Mutating a minibinder against a SnoaL-like protein from Algoriphagus

The starting design was a 93-residue minibinder that laid its first helix across the target's sheet, paired its first strand with an exposed strand edge, and reached a target helix with its later strands and a loop. The target was a SnoaL-like domain-containing protein from Algoriphagus, possibly a single domain of it. All structures and effects on binding described here came from a prediction model, and none was measured in a laboratory.

Target sequence: MEKQHKNLELIQSFFIAYNQKDMEALGNILDSEITWNIPGEHPLSGLKKGVEEVLDYFKEMEYYQFQAANLVLGVNESFVVDCHQNWTDFNGKRFEVMSCLLWKIQGGKIKEVHNFPGDQKAVNDFFITNGR

Starting binder: MTKEERRKYFDAALDNIAEALGIKIEGFELYFGVSPFLVEYKDKNGEEKTLEGYLIMEDPEGKLIFQDSKNQFDFLIVEKEDILSLVEIEEEQ

Predicted structure:
């Protein structure tokens, strides 16, 4: 397998560390003042500030059992743009949305993440309807 | 989606992101979307297991890391020697 860009490896290491509940690794990967912007007008929307709020958001998302398929990634010195499709069969109903993330890397850590769903109204409706 | 369609989608997404944030971003190295693999492997007990997952990296020790296609927060980390078969699941997309 060919060596991948360091910034892609950093993002992947975040998901691995999250899965392993490795708080020390997470603190080395995420900037202490990380922001994660979840746009929209739904219960999970809002700007997550700091590591704890980001992890709380991820924990909330586990409930919905989303699956993902990557379509294309772009990587440069400061950013990763990750375009993907998400779907879930939740409460017997299929929900699908195309989405992109912008990841900003600064000082070797993840500094900012911004979500760009392809259909914000559909996302709002899904989380409003199916919220806990 | 074909590789060309994914490229066009990425370019449009990039324009939208740049406009929304008021930033100029360019100079991307592109990785076109991957199909998942059906991974057959031996676990620590020597038992044969399978996973449908996306190959996302090779770590510095040479282990392969797959992201579970059924749960984006789950990962398999496996030695190359423990992989029994690695078959790309494609066709539709």
């Amino acid at each position: 397998m060919e060596k991948q860009h360091k910034n892609l490896e950093l993002i992947q290491s975040f998901f691995i560390a999250y899965n392993q509940k490795d708080m020390e690794a997470l603190g080395n990967i995420l900037d202490s003042e990380i922001t994660w912007n979840i746009p929209g007008e739904h219960p999970l929307s809002g700007l997550k500030k700091g590591v704890e709020e980001v992890l709380d958001y991820f924990k909330e998302m586990e409930y919905y059992q989303f699956q993902a398929a990557n379509l294309v990634l772009g990587v440069n010195e400061s950013f990763v743009v990750d375009c993907h499709q998400n779907w879930t069969d939740f409460n017997g109903k299929r929900f699908e949305v195309m989405s992109c993330l912008l990841w900003k890397i600064q000082g070797g850590k993840i500094k900012e993440v911004h979500n760009f769903p392809g259909d914000q109204k559909a996302v709002n409706d899904f989380f409003i309807t199916n919220g806990r | 989606m074909t590789k060309e369609e994914r490229r066009k989608y990425f370019d449009a997404a990039l324009d939208n992101i740049a406009e929304a944030l008021g930033i100029k971003i360019e100079g991307f190295e592109l990785y076109f979307g991957v199909s998942p693999f059906l991974v057959e492997y031996k676990d620590k007990n020597g038992e044969e297991k399978t996973l449908e997952g996306y190959l996302i990296m090779e770590d510095p020790e040479g282990k392969l890391i797959f992201q579970d296609s059924k749960n984006q927060f789950d990962f398999l980390i496996v030695e190359k020697e423990d992989i029994l078969s690695l078959v790309e699941i494609e066709e539709e997309q």

On the binder's helix, Tyr9, Phe10, Ile17 and Leu21 covered a largely nonpolar stretch of sheet. Binder residues 29, 31 and 33 made backbone hydrogen bonds with target Val75, Leu73 and Leu71, while binder Phe73 and Phe75 lay against the helix bearing target Phe15. Each step mutated the best design so far, called the parent, and was compared with it. Mutations always refer to the binder.

Step 1 was Gly33Pro + Ser35Asn, in the loop after the first strand. Gly33 shared a backbone hydrogen bond with target Leu71, and Ser35 had no steady contact. The variant was predicted to bind more tightly and became the parent. Proline, which lacks an amide hydrogen, gave up that bond but packed against target Asn70, Leu71 and Leu73, while Asn35 stayed unengaged. The added packing may have helped, though neither mutation was tried alone.

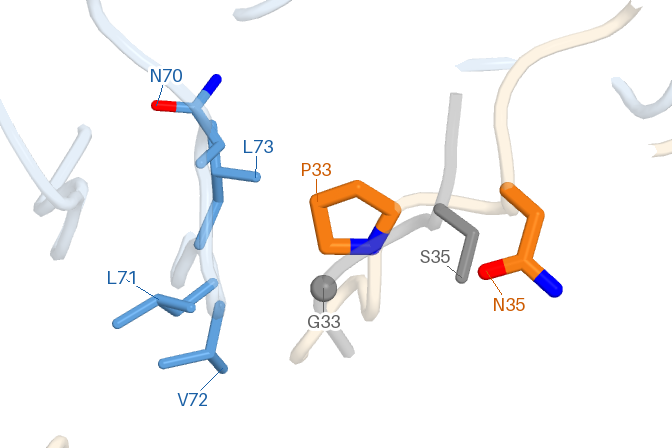
Gly33Pro + Ser35Asn near target Asn70, Leu71, Val72 and Leu73, with old side chains in gray, new ones in orange and target residues in blue. These views use one predicted model apiece and draw its polar contacts as dashes; the description keeps to bonds found in a majority of the models.

Step 2, Lys70Gln, changed a loop residue that only grazed target Gln67. Predicted affinity was about the same, so the parent stayed. The new residue hydrogen-bonded to that glutamine through its backbone, with no evident benefit.

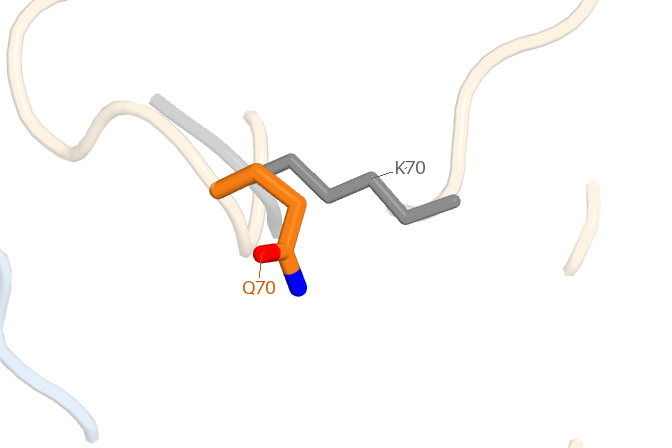
Lys70Gln, with no target residue close enough to be drawn.

In step 3, Leu30Trp replaced a first-strand residue that brushed target Leu73 and Gly74. This design was predicted to bind far more weakly and was dropped. Tryptophan hardly touched the target either, and contacts elsewhere disappeared, including binder Pro33 with target Leu73. The bulky ring may have disturbed how the strand sat.

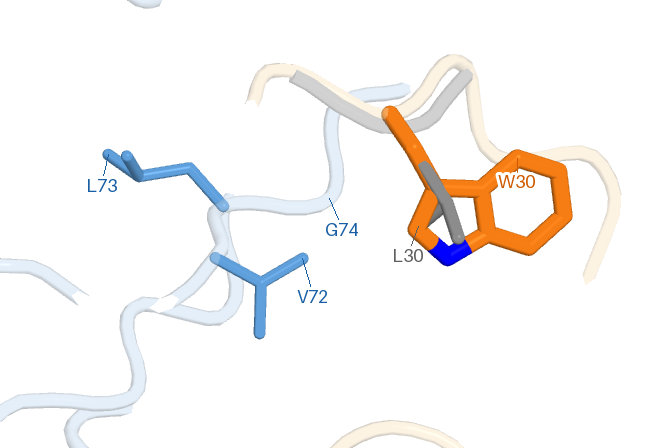
Leu30Trp beside target Val72, Leu73 and Gly74.

Step 4 combined Glu29His + Phe32Met on the same strand. Glu29 paired its backbone with target Val75, and Phe32 rested on target Val72. Predicted affinity was far lower, and the pair was discarded. The model could not place this variant with confidence, so no contacts explain the loss or assign it to either mutation.

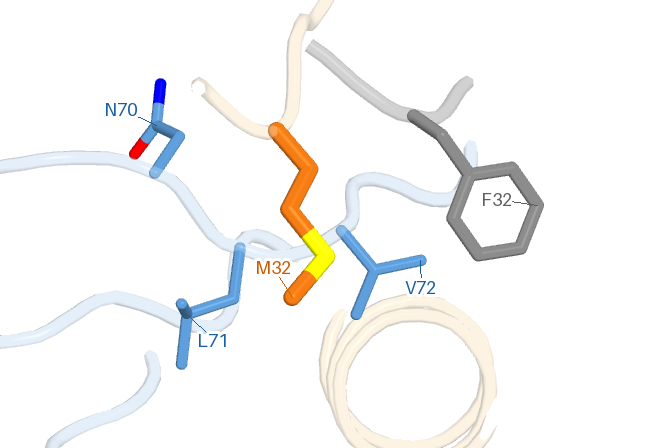
Phe32Met, laid onto the parent's pose, near target Asn70, Leu71 and Val72.

Step 5 made Met57Arg in the third strand, where methionine lay against target Glu9 and Ile16. Predicted affinity rose, and the mutation was carried forward. Arginine hydrogen-bonded to target Gln12, and binder Gln72 gained hydrogen bonds to the backbone of target Ala68 and Asn70. A long side chain with a polar tip probably suited this partly polar helix face.

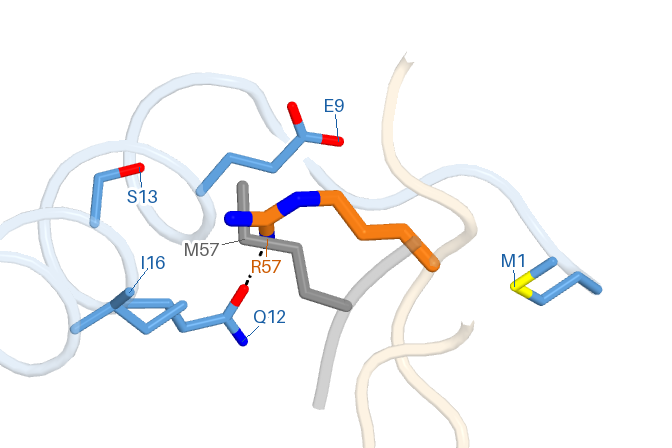
Met57Arg among target Glu9, Gln12, Ser13 and Ile16.

Step 6 was Arg6Gly + Gln72Thr. Arg6, on the first helix, packed on target Leu71 and Val72 and hydrogen-bonded to the Leu71 backbone. Gln72, in a loop, touched target Ala68, Asn70, Asp82 and His84. Predicted binding was essentially unchanged, and the parent was retained. Glycine barely reached the target and threonine held only Ala68; the contacts do not explain why such losses cost so little.

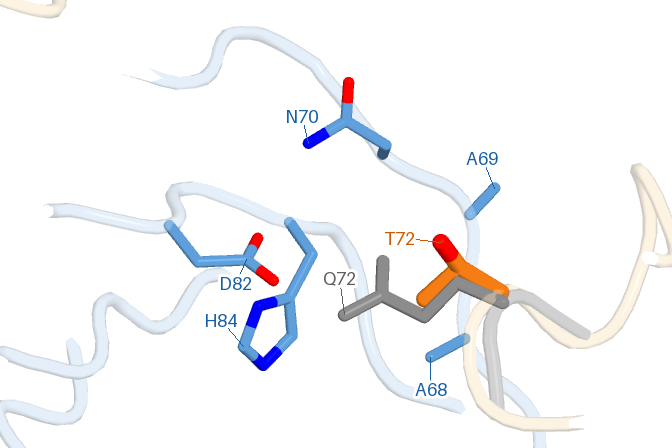
Gln72Thr near target Ala68, Asn70, Asp82 and His84.

Step 7 joined Pro33Tyr + Glu88Lys. By then Pro33 packed only on target Asn70, and Glu88, in the sixth strand, had no lasting contact. The pair was predicted to bind more tightly, making it the new parent. Tyrosine packed on target Asn70 and Leu71 and restored the backbone bond to Leu71, while Lys88 found no partner. Combining packing with strand pairing is a plausible reason, although the charge reversal could also have contributed.

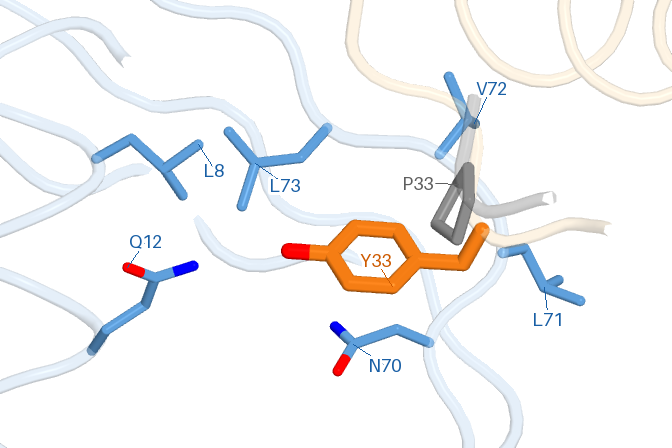
Pro33Tyr with target Leu8, Gln12 and Asn70 through Leu73.

In step 8, Tyr9Leu + Phe32Leu exchanged aromatic rings for leucines. Tyr9 covered target Cys83, Met98 and Cys100, and Phe32 sat on target Val72. Predicted affinity fell, so neither was kept. Leu9 reached target Leu71 and Val72 but left Cys100, and Leu32 made only glancing contact. Thinner coverage of the sheet may have been responsible.

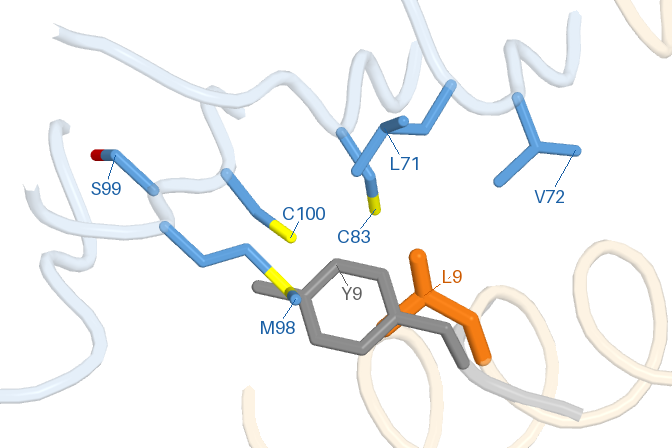
Tyr9Leu near target Leu71, Val72, Cys83, Met98 and Cys100.

Step 9, Phe73Leu, altered a loop residue that nestled against target Phe15, Tyr18 and Phe58 and made a backbone hydrogen bond to target Asn19. The variant was predicted to bind about as well as the parent, which stayed. Leucine preserved all these contacts, suggesting that this aromatic patch did not require an aromatic partner.

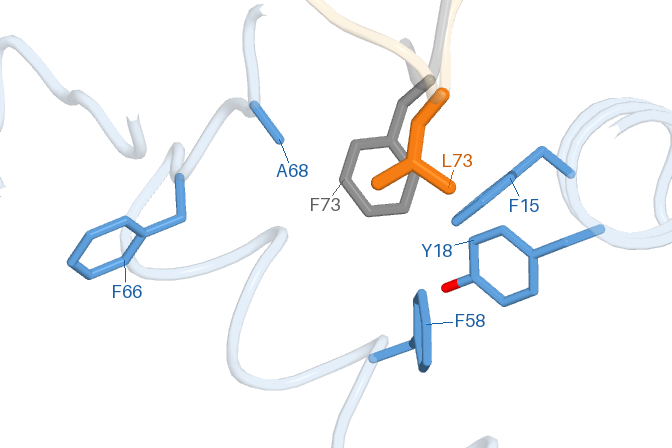
Phe73Leu beside target Phe15, Tyr18 and Phe58.

Step 10 tried Leu21Phe + Phe75Gln. Leu21, on the first helix, touched target His114 and Phe116, while Phe75, in the fifth strand, lay on target Phe15, Ile16 and Asn19. Predicted affinity hardly moved, and the pair was set aside. Phe21 additionally reached target Leu102; Gln75 left Phe15, kept Ile16 and hydrogen-bonded to Asn19. Gains and losses may have balanced.

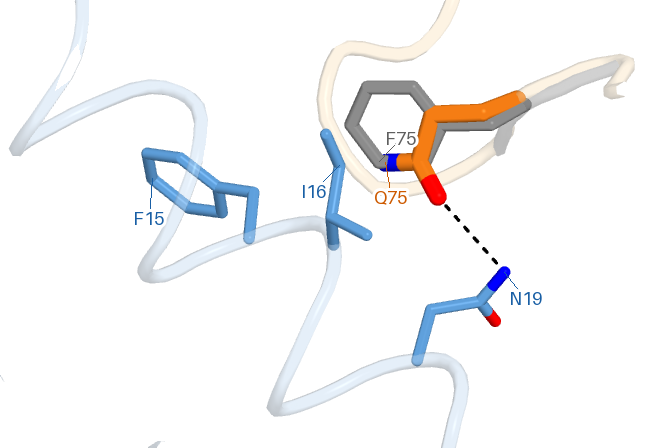
Phe75Gln beside target Phe15, Ile16 and Asn19.

Step 11 introduced Gln67Tyr in the fourth strand, where glutamine hydrogen-bonded to target Asn70. The design was predicted to bind much more weakly and was rejected. Tyrosine made no steady contact, and binder Tyr33, Lys70 and Gln72 lost their holds on target Leu71, Trp87 and Phe15, respectively. The slim, polar glutamine probably helped seat the neighboring loops in a way the ring could not.

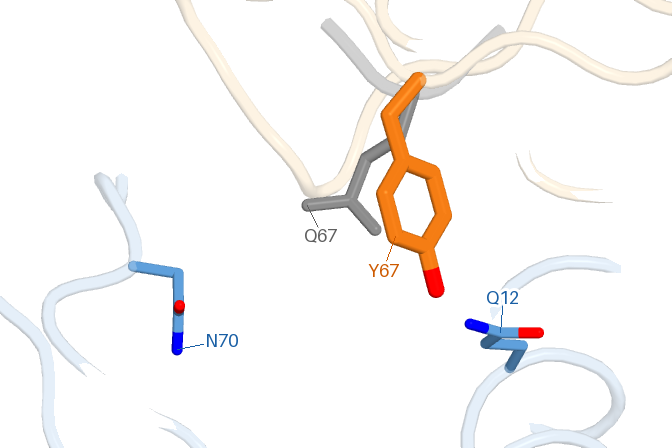
Gln67Tyr near target Gln12 and Asn70.

Step 12, Phe73Tyr, added a hydroxyl to the ring lying against target Phe15, Tyr18 and Phe58. Predicted affinity was lower, and the parent was kept. Tyrosine still touched Phe15 but traded Tyr18 and Phe58 for target Ala68. Since leucine had been tolerated, the likely problem was the hydroxyl's polarity or extra length in a nonpolar site.

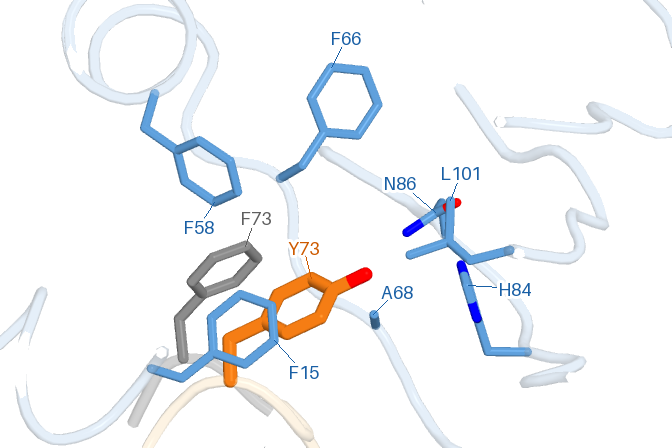
Phe73Tyr among target Phe15, Phe58, Ala68 and His84.

In step 13, Phe75Trp enlarged the side chain resting on target Phe15, Ile16 and Asn19. No clear change in binding was predicted, and it was not adopted. Tryptophan reached target Gln12 instead of Asn19, while binder Ile56 and Ile65 lost contacts with the same helix. The larger ring seemed only to redistribute the packing.

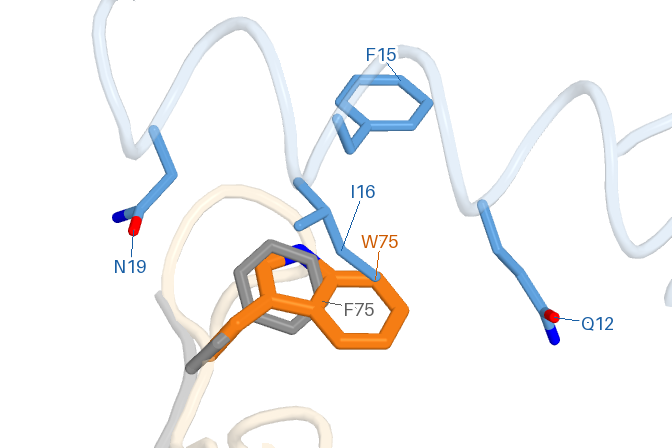
Phe75Trp against target Gln12, Phe15, Ile16 and Asn19.

Step 14, Phe75Val, shrank that same side chain on target Phe15, Ile16 and Asn19. This variant was predicted to bind more tightly and took over as parent. Valine kept Ile16 and Asn19, and binder Ile56 now also reached Ile16. A compact, branched residue that favors strands may have let the surfaces settle together better than phenylalanine, tryptophan or glutamine did.

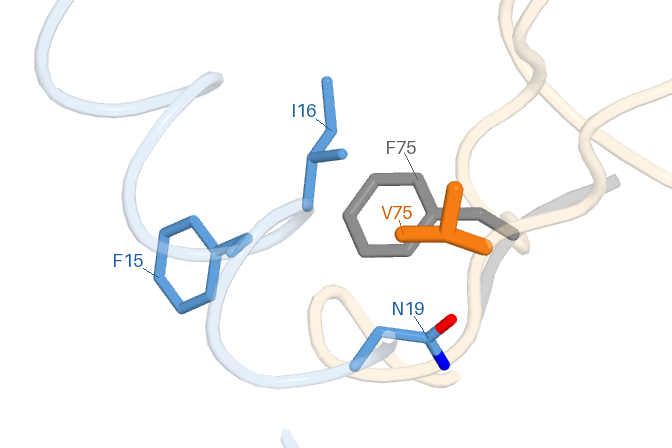
Phe75Val against target Phe15, Ile16 and Asn19.

Step 15 made Ala13Met on the first helix, where alanine touched target Cys100. Predicted affinity stayed level, so alanine remained. Methionine extended to target Cys83 and Phe116, but binder Tyr9 lost Cys100, perhaps offsetting the gain.

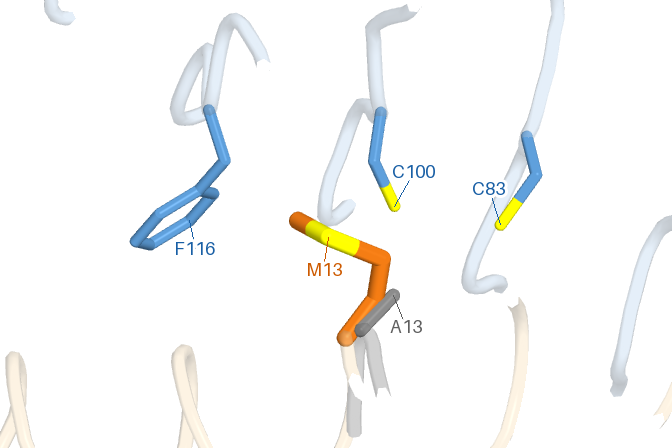
Ala13Met near target Cys83, Cys100 and Phe116.

Step 16 paired the loop mutations Ile25Met + Gln72Met. Ile25 lay on target Phe79; Gln72 packed on target Phe15 and Ala68 and hydrogen-bonded to Asn70 and Asp82. The variant was predicted to bind much like the parent and was not kept. Met25 retained Phe79, and Met72 exchanged the side-chain hydrogen bonds for packing on target Asn70 and His84. Like threonine earlier, it kept the backbone bond to Ala68, which may have mattered more than the side chain.

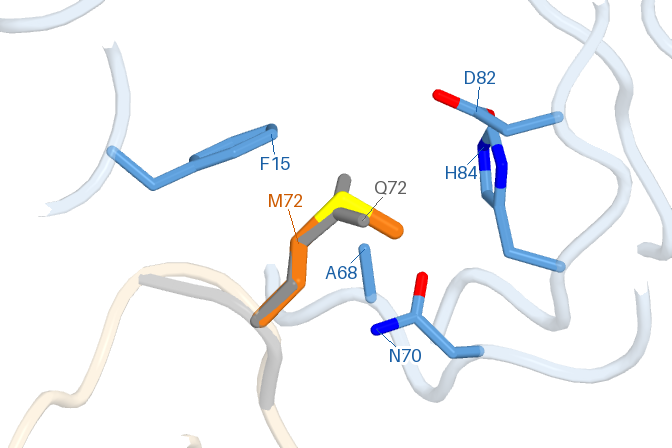
Gln72Met among target Phe15, Ala68, Asn70, Asp82 and His84.

Step 17 was Phe32Leu + Ile65Phe, at strand positions touching target Val72 and Ile16, respectively. Predicted affinity was similar, leaving the parent in place. Both replacements kept those partners. This hints that Tyr9Leu was the costlier mutation in step 8, though the backgrounds differed and neither was isolated.

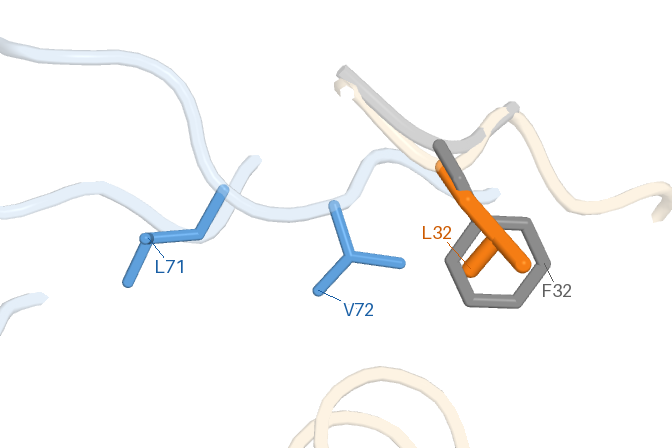
Phe32Leu beside target Leu71 and Val72.

Step 18, Ala13Ile, returned to the alanine facing target Cys100. Binding was again predicted to be about the same, and the mutation was left out. Isoleucine packed only on Cys100, so this position apparently accepted bulk without rewarding it.

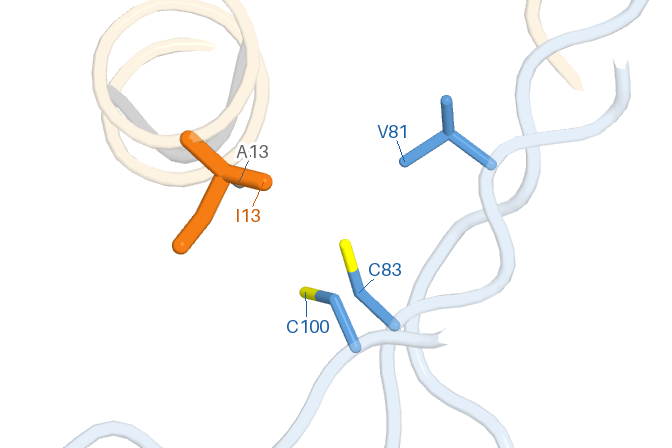
Ala13Ile near target Val81, Cys83 and Cys100.

In step 19, Asn16Ser changed a first-helix residue that skimmed target Phe116. It made no appreciable difference to predicted affinity, and the parent stood. Serine was just as loosely engaged, consistent with a peripheral position.

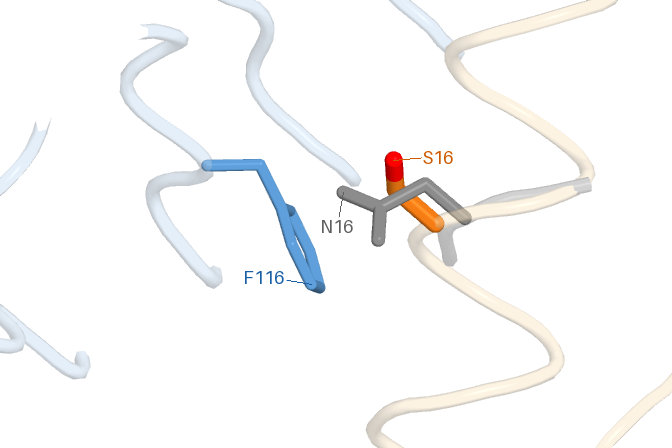
Asn16Ser near target Phe116.

The best design overall came from step 14. Relative to the start it carried Gly33Tyr + Ser35Asn + Met57Arg + Phe75Val + Glu88Lys, and it was predicted to bind far more tightly, with a confidently modelled interface.

Final binder: MTKEERRKYFDAALDNIAEALGIKIEGFELYFYVNPFLVEYKDKNGEEKTLEGYLIREDPEGKLIFQDSKNQFDVLIVEKEDILSLVKIEEEQ

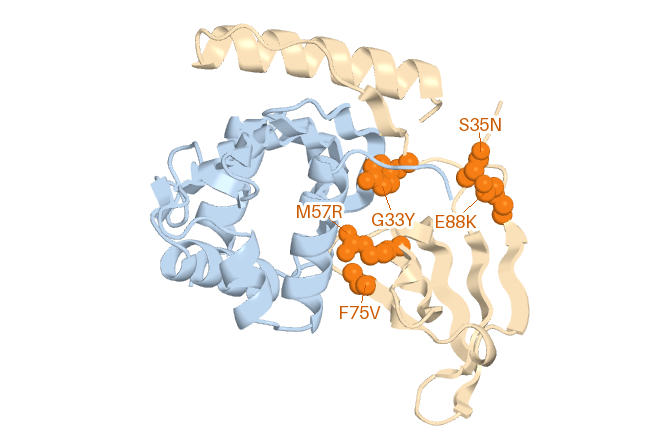
The whole final complex, with the target in pale blue, the binder in pale orange and the side chains that differ from the start as orange spheres.

On the target's sheet, the predictions favored nonpolar coverage of Val81, Cys83, Met98, Cys100, Leu102 and Phe116. Binder Tyr9, Phe10, Ile17 and Leu21 supplied it, and extra bulk at position 13 added nothing. Along the strand edge from target Leu71 to Val75, they favored backbone pairing through binder residues 29, 31 and 33, with a side chain such as tyrosine at 33 that also packed.

On the target's helix, they favored arginine at binder position 57, which ended up hydrogen-bonding to target Ser13 and the Glu9 backbone, and a compact valine at 75 against target Ile16 and Asn19. The patch formed by target Phe15, Tyr18 and Phe58 suited phenylalanine or leucine at binder position 73, and target Asn70 suited glutamine at binder position 67. The predictions argued against tryptophan at binder position 30, tyrosine at 67 or 73, and the pairs Glu29His + Phe32Met and Tyr9Leu + Phe32Leu.